User: The target is a polyketide cyclase from Actinomycetes.

Target sequence: MIEIARTRRTSSASASLFFERWCAIETHPEWAPSMEYFKLSEPFGVGARGVLKAVGGQESPFRITTVGPGFVYADTTELDGAELTVHHEAVEGLDGTEVTLSAWLDGPGEAQLAREMSDEVQHSLEHDLAALAALLES

Starting antibody Fv, numbered sequentially along each chain: VH: QVQLVQSGAEVKKPGSSVKVSCKASGYYSPVLRMHWVRQAPGQGLEWMGIIITSEDKAYYNQRFKGRVTITADESTSTAYMELSSLRSEDTAVYYCARRAFLDFYLHYWGQGTLVTVSS VL: DIVMTQTPLSLSVTPGQPASISCRSSQSLLDDDGKYNLHWYLQKPGQSPQLLIYKASNRFSGVPDRFSGSGSGTDFTLKISRVEAEDVGVYYCMQGDPDRATFGQGTKLEIK

Modelled complex:
Amino acid sequence: MIEIARTRRTSSASASLFFERWCAIETHPEWAPSMEYFKLSEPFGVGARGVLKAVGGQESPFRITTVGPGFVYADTTELDGAELTVHHEAVEGLDGTEVTLSAWLDGPGEAQLAREMSDEVQHSLEHDLAALAALLES
Amino acid sequence: QVQLVQSGAEVKKPGSSVKVSCKASGYYSPVLRMHWVRQAPGQGLEWMGIIITSEDKAYYNQRFKGRVTITADESTSTAYMELSSLRSEDTAVYYCARRAFLDFYLHYWGQGTLVTVSS
Amino acid sequence: DIVMTQTPLSLSVTPGQPASISCRSSQSLLDDDGKYNLHWYLQKPGQSPQLLIYKASNRFSGVPDRFSGSGSGTDFTLKISRVEAEDVGVYYCMQGDPDRATFGQGTKLEIK
């Protein structure tokens, strides 16, 4: 298992607003333009399965892997050679909400996939966090 | 939709240079990892190089021996390939190409730019 | 540098008949994930290349199931079970690394 991306941002929006949008899975393309769709096949909750598709890519299975405690959401996508987990966390403090996104690869192909995709995942997480923060702060 | 739109055809004299542009649209960083490939008339595809904007670095096919410069401008979502000291054998269609997000192969291709080198 | 060699360079096929194209690399294309960085493209007349098969054996979305890829190590094959008129063009194998790519010479497919 290796971390391939991490981004952090402080926002004036509350942590619960970030968490509500992360849990509204099928709305992610509204602020994550690299994604064409997310579709849940099961009711929302830990272990719920679905499919997602990046723009120009192919459909991949995913599952919800973490919902709480706290304002934490994670999902895990099955790639060819490894699983990609994106972890989302929002923590309220005196100076605003600290929001952290991170991405992790786990599987026999993790090192090769890290070399091939870490830069695009890093850029997508940076953009997605900035876009969601802007949406919620407006 | 990711789209790659290249500059128009050019006619050049031997010894001059050409700079072909490739404007990308569709998502957040469309010029990240842009390849350039050429095809002389009746010939196969020849890889020229890649710009990796996250590294601020380009890698080149040694067959061009420093005649190729590949750059990108993320603010305009445009990649460039400049070929200098043109010869008649550089007459070719020049393509930009890149992978889709989370993929490992060249999926998006520009329409191609014909560069004709003649006296 | 990796050298990619395709055979045959030209192929003339009666519609409905099978076709087979070979690609050989100068060194193993095996990746850390146990997959092969070998891809197949079709360039139809007057068009840009389009992806058919990625990582040796995976059909890209929308590619008909009459196309299949196989192989390992240094030897790879693209097969068309029943050639159709729309399959006309030049087929390329390609080796792709994060910072470079290498194409085979191409195989021109024509219909008799």

Expert: All structures and binding outcomes here are predictions from a model, not measurements from an assay.

User: What does heavy-chain R99K with light-chain D31L do?

Expert: Predicted binding is stronger, and both changes carry forward. Light-chain L31 still rests against target Q112 but removes a negative charge near target E116, which may relieve repulsion. Heavy-chain K99 loses the arginine's bonds to target E116 and D119, while light-chain K55 gains a hold on target D80. Neither change can be credited alone.

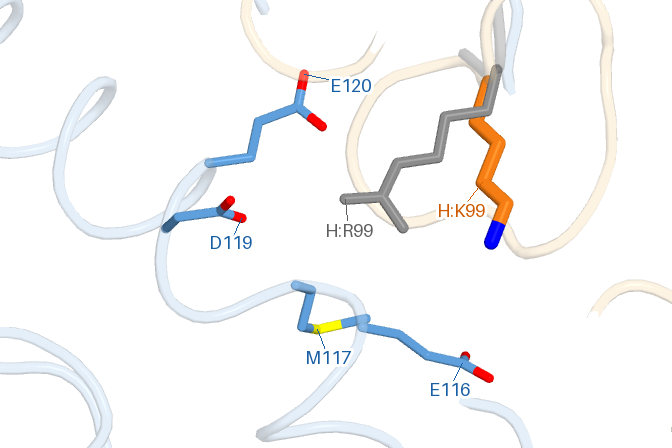
Heavy-chain R99K, with the old side chain gray, the new one orange, and target E116, M117, D119 and E120 blue. Only one of the repeated predictions is pictured each time, with dashes for its possible hydrogen bonds; the text counts only contacts that most of the models share.

User: What about heavy-chain Y28F with light-chain D33N?

Expert: Predicted binding is about level with the best design so far, so neither change is kept. Heavy-chain F28 loses the tyrosine's contacts with target S34, H123, S124 and H127. Light-chain N33 replaces a like-charge encounter with target D80 by hydrogen bonds, so loss and gain may cancel.

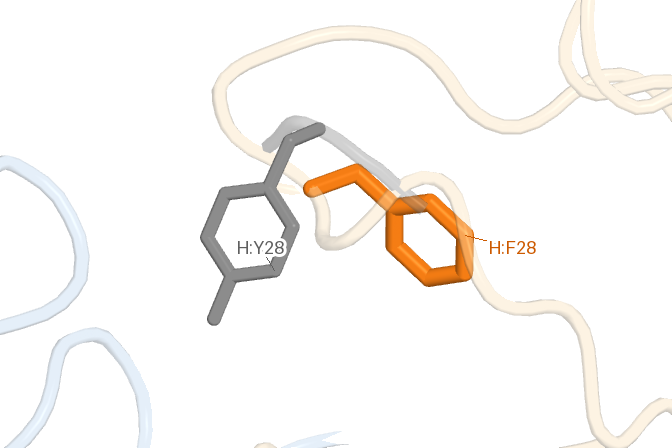
Heavy-chain Y28F, with the earlier binder overlaid on the new pose and no target residue near enough to draw.

User: And heavy-chain F101N with light-chain K55Q?

Expert: Predicted binding is far weaker, and the candidate is dropped. Heavy-chain F101 had nestled among target S34, M35, A54, E120, V121 and S124, and light-chain K55 formed a salt bridge with target D80. Losing both may be costly, but the new pose is too uncertain to interpret.

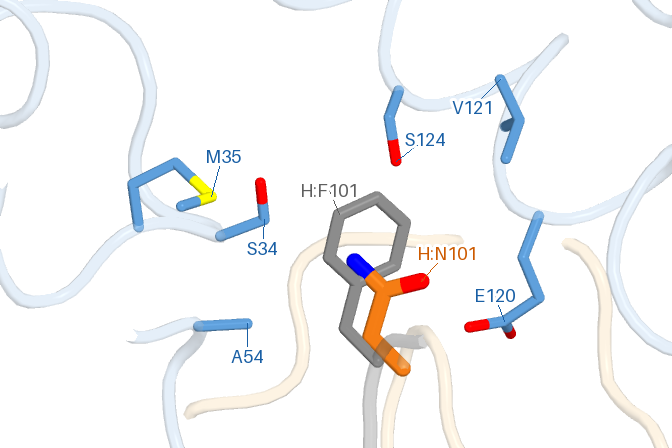
Heavy-chain F101N with target S34, M35, A54, E120, V121 and S124.

User: How does heavy-chain F101K with light-chain D32N fare?

Expert: It is set aside with weaker predicted binding. Heavy-chain K101 hydrogen-bonds to target S34 and S124 but loses the ring's packing, and a charge may suit this partly nonpolar pocket poorly. Light-chain position 32 only grazes the target either way.

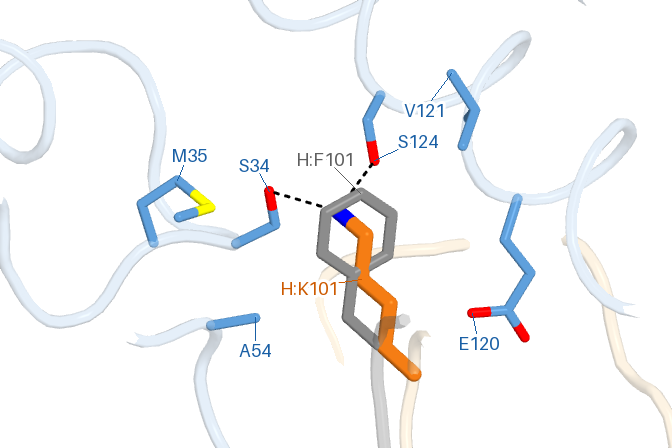
Heavy-chain F101K with target S34, M35, A54, E120, V121 and S124.

User: What happens with heavy-chain Y27F and light-chain D32K?

Expert: Binding is predicted to weaken, so neither stays. Heavy-chain F27 keeps the tyrosine's contact with target S34 and adds P33 and V55, while light-chain position 32 remains peripheral. These contacts do not explain the decline.

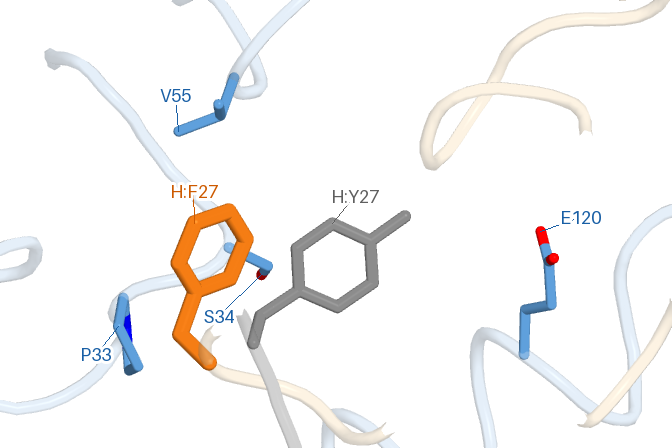
Heavy-chain Y27F with target P33, S34, V55 and E120.

User: And heavy-chain A100V with light-chain D97L?

Expert: This candidate also has weaker predicted binding and is discarded. Heavy-chain V100 brushes target V55, G56 and G57 as alanine did, and light-chain position 97 has no lasting contact in either form. Heavy-chain Y28 loses its packing against target S34, H123 and S124, suggesting an indirect cost.

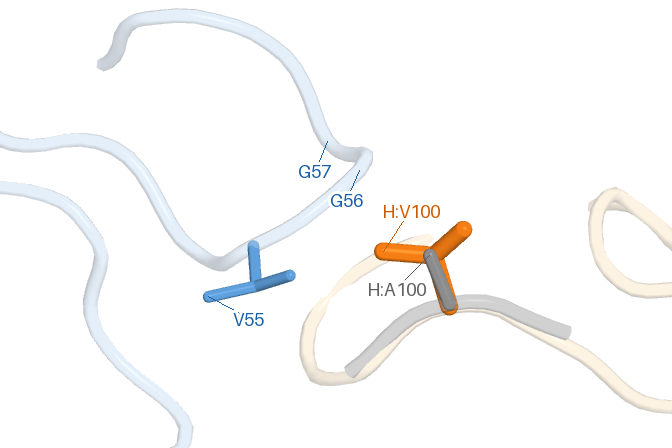
Heavy-chain A100V with target V55, G56 and G57.

User: What about light-chain G96K/D99E?

Expert: Predicted binding is stronger, making this the best design so far. Where glycine hardly reached target E116, light-chain K96 forms a salt bridge. Light-chain position 99 stays out of steady contact. The new charge pair is a plausible cause, though it is not tested alone and nearby heavy-chain contacts also rearrange.

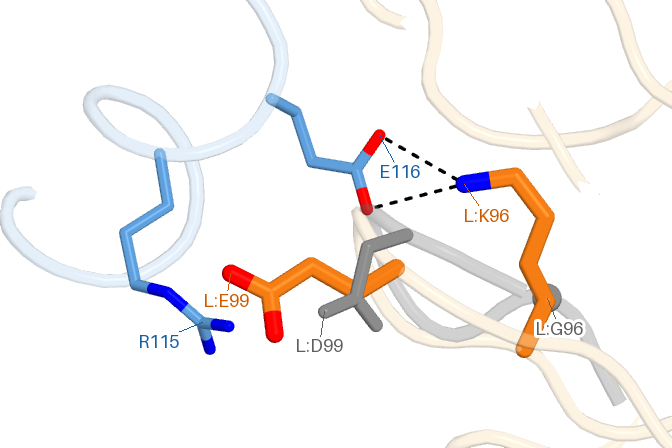
Light-chain G96K/D99E with target R115 and E116.

User: What follows from heavy-chain R98N with light-chain K55N?

Expert: Predicted binding hardly moves, and neither is adopted. Salt bridges disappear from heavy-chain position 98 to target E120 and from light-chain position 55 to target D80. New contacts may compensate, including a hydrogen bond from the heavy-chain L102 backbone to target E120.

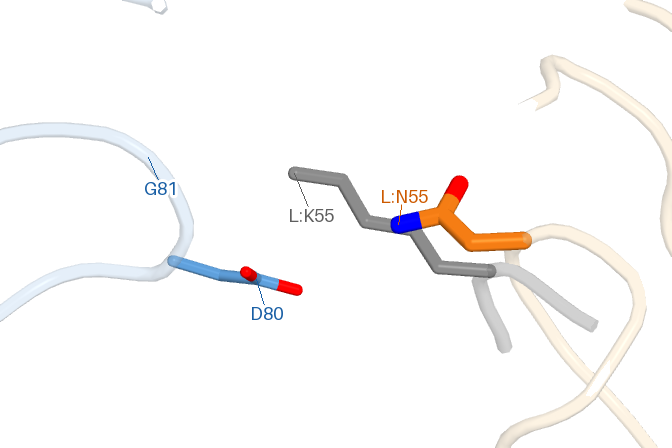
Light-chain K55N with target D80 and G81.

User: And heavy-chain K99R with light-chain L31N?

Expert: The prediction is essentially unchanged, so the best design so far stands. Heavy-chain R99 keeps the lysine's salt bridge to target E120 and adds one to E116. Light-chain N31 still lies against target Q112, now with a hydrogen bond. The extra polar bonds may only repay the cost of shedding water.

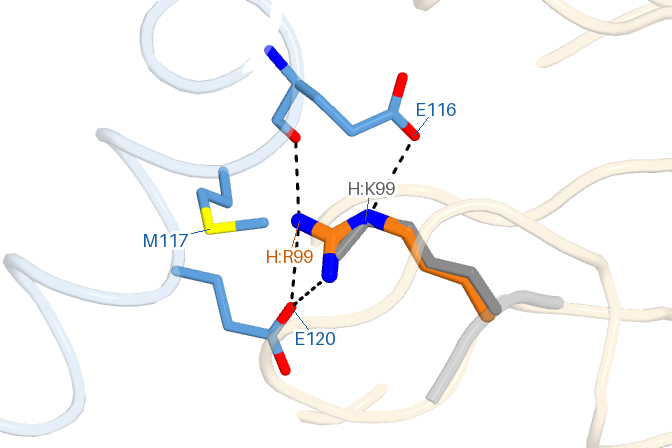
Heavy-chain K99R with target E116, M117 and E120.

User: How does heavy-chain F101T/L102I do?

Expert: Predicted binding is similar, and the pair is not kept. Heavy-chain T101 trades the ring's contacts with target A54 and V121 for packing against M117 and a hydrogen bond to E120. Heavy-chain I102 meets target L79 and M117 as leucine did. A ring is apparently dispensable in this combination.

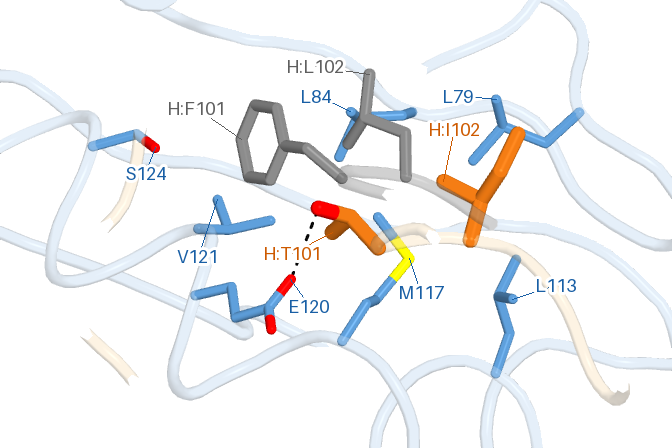
Heavy-chain F101T/L102I with target residues including L79, M117, E120 and V121.

User: What about heavy-chain T53S/Y105N?

Expert: Binding is predicted to be stronger, and both changes carry forward. Heavy-chain position 53 has no stable contact before or after, and heavy-chain N105 loses the tyrosine's hydrogen bond to target Q58. The benefit may be indirect: heavy-chain R33 gains a hydrogen bond to the target E116 backbone, and heavy-chain F104 settles against target D80.

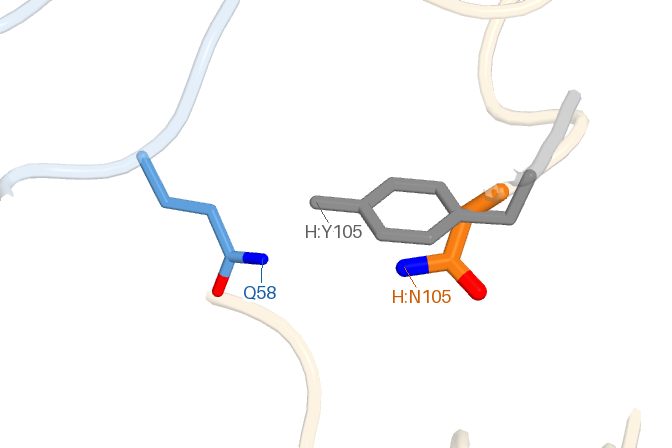
Heavy-chain Y105N with target Q58.

User: And heavy-chain R98H with light-chain D32E?

Expert: Predicted binding holds steady, so neither is retained. Heavy-chain H98 loses the salt bridge to target E120. Light-chain E32, longer than the scarcely engaged aspartate, pairs with target R115 and hydrogen-bonds to the Q112 backbone, perhaps balancing that loss.

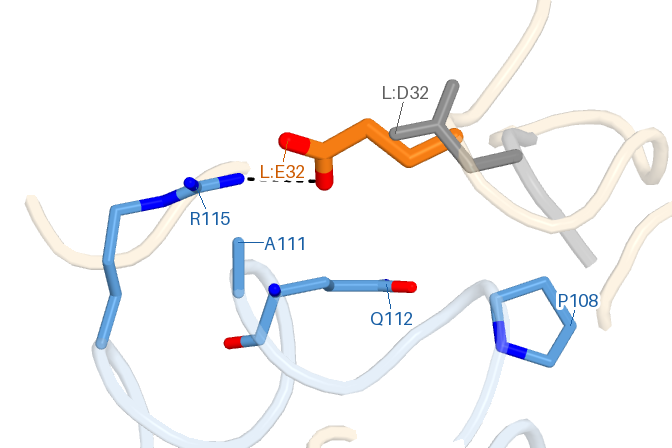
Light-chain D32E with target P108, A111, Q112 and R115.

User: What does heavy-chain P30K with light-chain K96S do?

Expert: It gives weaker predicted binding and is dropped. Heavy-chain K30 stays against target H123 and adds a hydrogen bond through its own backbone. Light-chain S96 loses the salt bridge to target E116, and heavy-chain R33 also lets go of that residue. This fits a useful role for light-chain K96, though replacing the rigid proline could matter too.

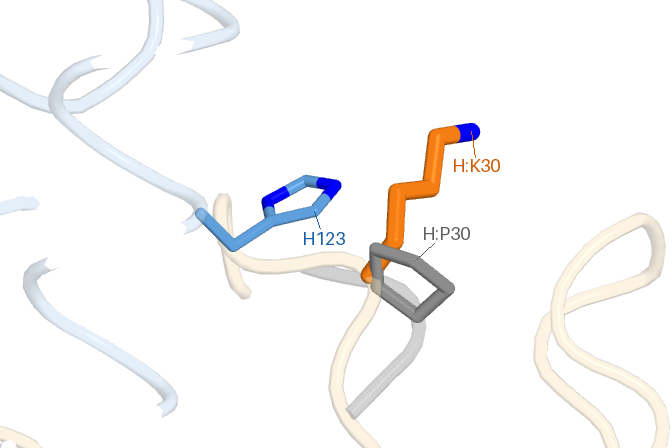
Heavy-chain P30K with target H123.

User: How about heavy-chain R98A/D103R?

Expert: There is little difference in predicted binding, and the best design so far remains. Heavy-chain A98 gives up the salt bridge to target E120. Where aspartate made only glancing contact, heavy-chain R103 hydrogen-bonds to target Q58, S60 and the E59 backbone, possibly making up for it.

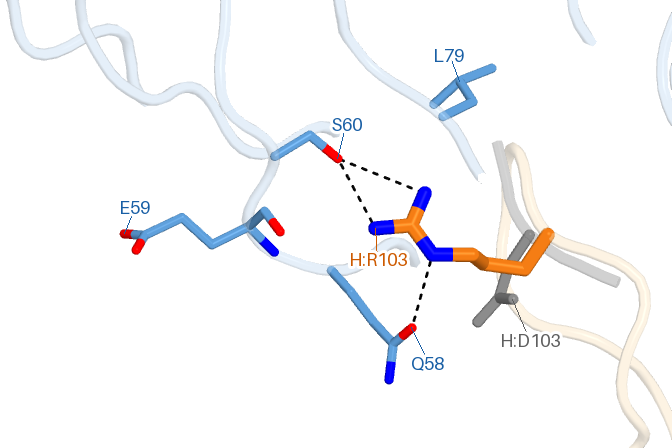
Heavy-chain D103R with target Q58, E59, S60 and L79.

User: And light-chain D32F/Y54T?

Expert: Predicted binding is about the same, so neither is taken up. Light-chain F32 skims target P108 as aspartate did, and light-chain T54 loses only faint contacts with target Q58 and D80. Both seem to contribute little in this pose.

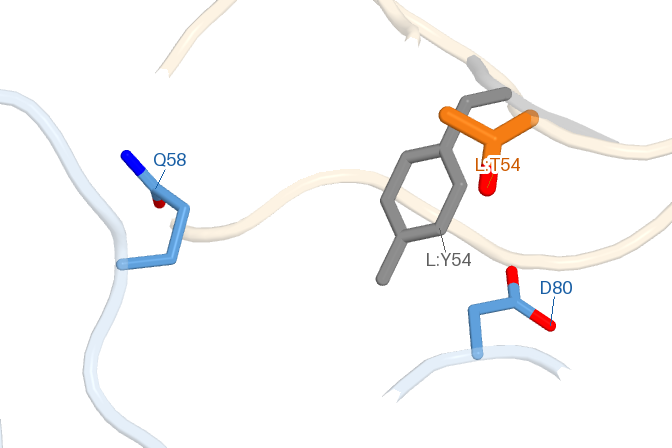
Light-chain Y54T with target Q58 and D80.

User: What about heavy-chain A100H with light-chain K55Y?

Expert: Predicted binding is much weaker, and the candidate is discarded. Heavy-chain H100 presses against target G56 and G57, which alanine only brushed, and hydrogen-bonds to the V55 backbone. Light-chain Y55 loses the salt bridge to target D80. Heavy-chain K99 also loses its bridge to target E120, and heavy-chain F101 leaves target A54, so the added bulk may displace their loop.

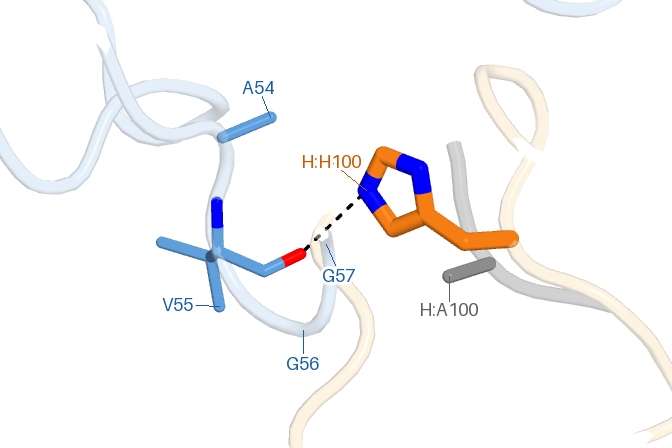
Heavy-chain A100H with target A54, V55, G56 and G57.

User: Which design is best overall?

Expert: It carries heavy-chain T53S/R99K/Y105N and light-chain D31L/G96K/D99E. Its predicted binding is far stronger than the starting design's, with a confidently modelled interface.

Final sequence: VH: QVQLVQSGAEVKKPGSSVKVSCKASGYYSPVLRMHWVRQAPGQGLEWMGIIISSEDKAYYNQRFKGRVTITADESTSTAYMELSSLRSEDTAVYYCARKAFLDFNLHYWGQGTLVTVSS VL: DIVMTQTPLSLSVTPGQPASISCRSSQSLLLDDGKYNLHWYLQKPGQSPQLLIYKASNRFSGVPDRFSGSGSGTDFTLKISRVEAEDVGVYYCMQKDPERATFGQGTKLEIK

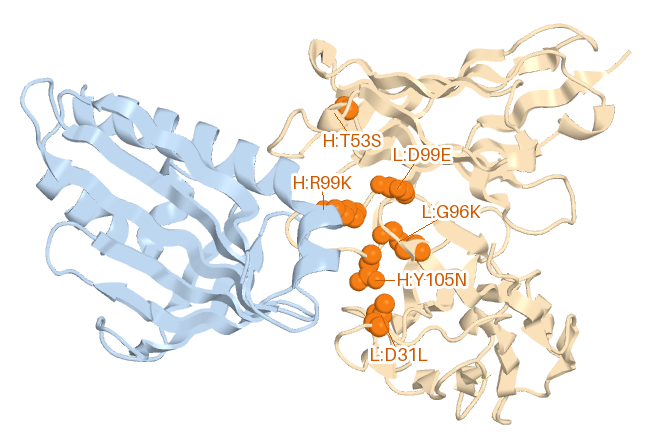
The whole final complex, with the target pale blue, the binder pale orange and side chains that differ from the start as orange spheres.

User: What does this target want from a binder?

Expert: The predictions favor positive side chains facing its acidic residues. Along the target helix, light-chain K96 pairs with target E116, heavy-chain R33 with target D119, and heavy-chain R98 and K99 with target E120. Light-chain K35 and K55 meet target D80 in a loop. Heavy-chain R98 appears replaceable when other contacts form, and heavy-chain position 99 accepts lysine or arginine.

They also favor uncharged packing beside these charges: heavy-chain Y28 against target S34, H123 and S124, and heavy-chain F101 in the pocket by target A54 and V121. Threonine is tolerated in that pocket alongside heavy-chain I102.

Because the changes come in pairs, the cautions are inferences. The predictions lean against an acid at light-chain position 31, losing the lysine at light-chain position 96, asparagine or lysine at heavy-chain position 101, and side chains bulkier than alanine at heavy-chain position 100.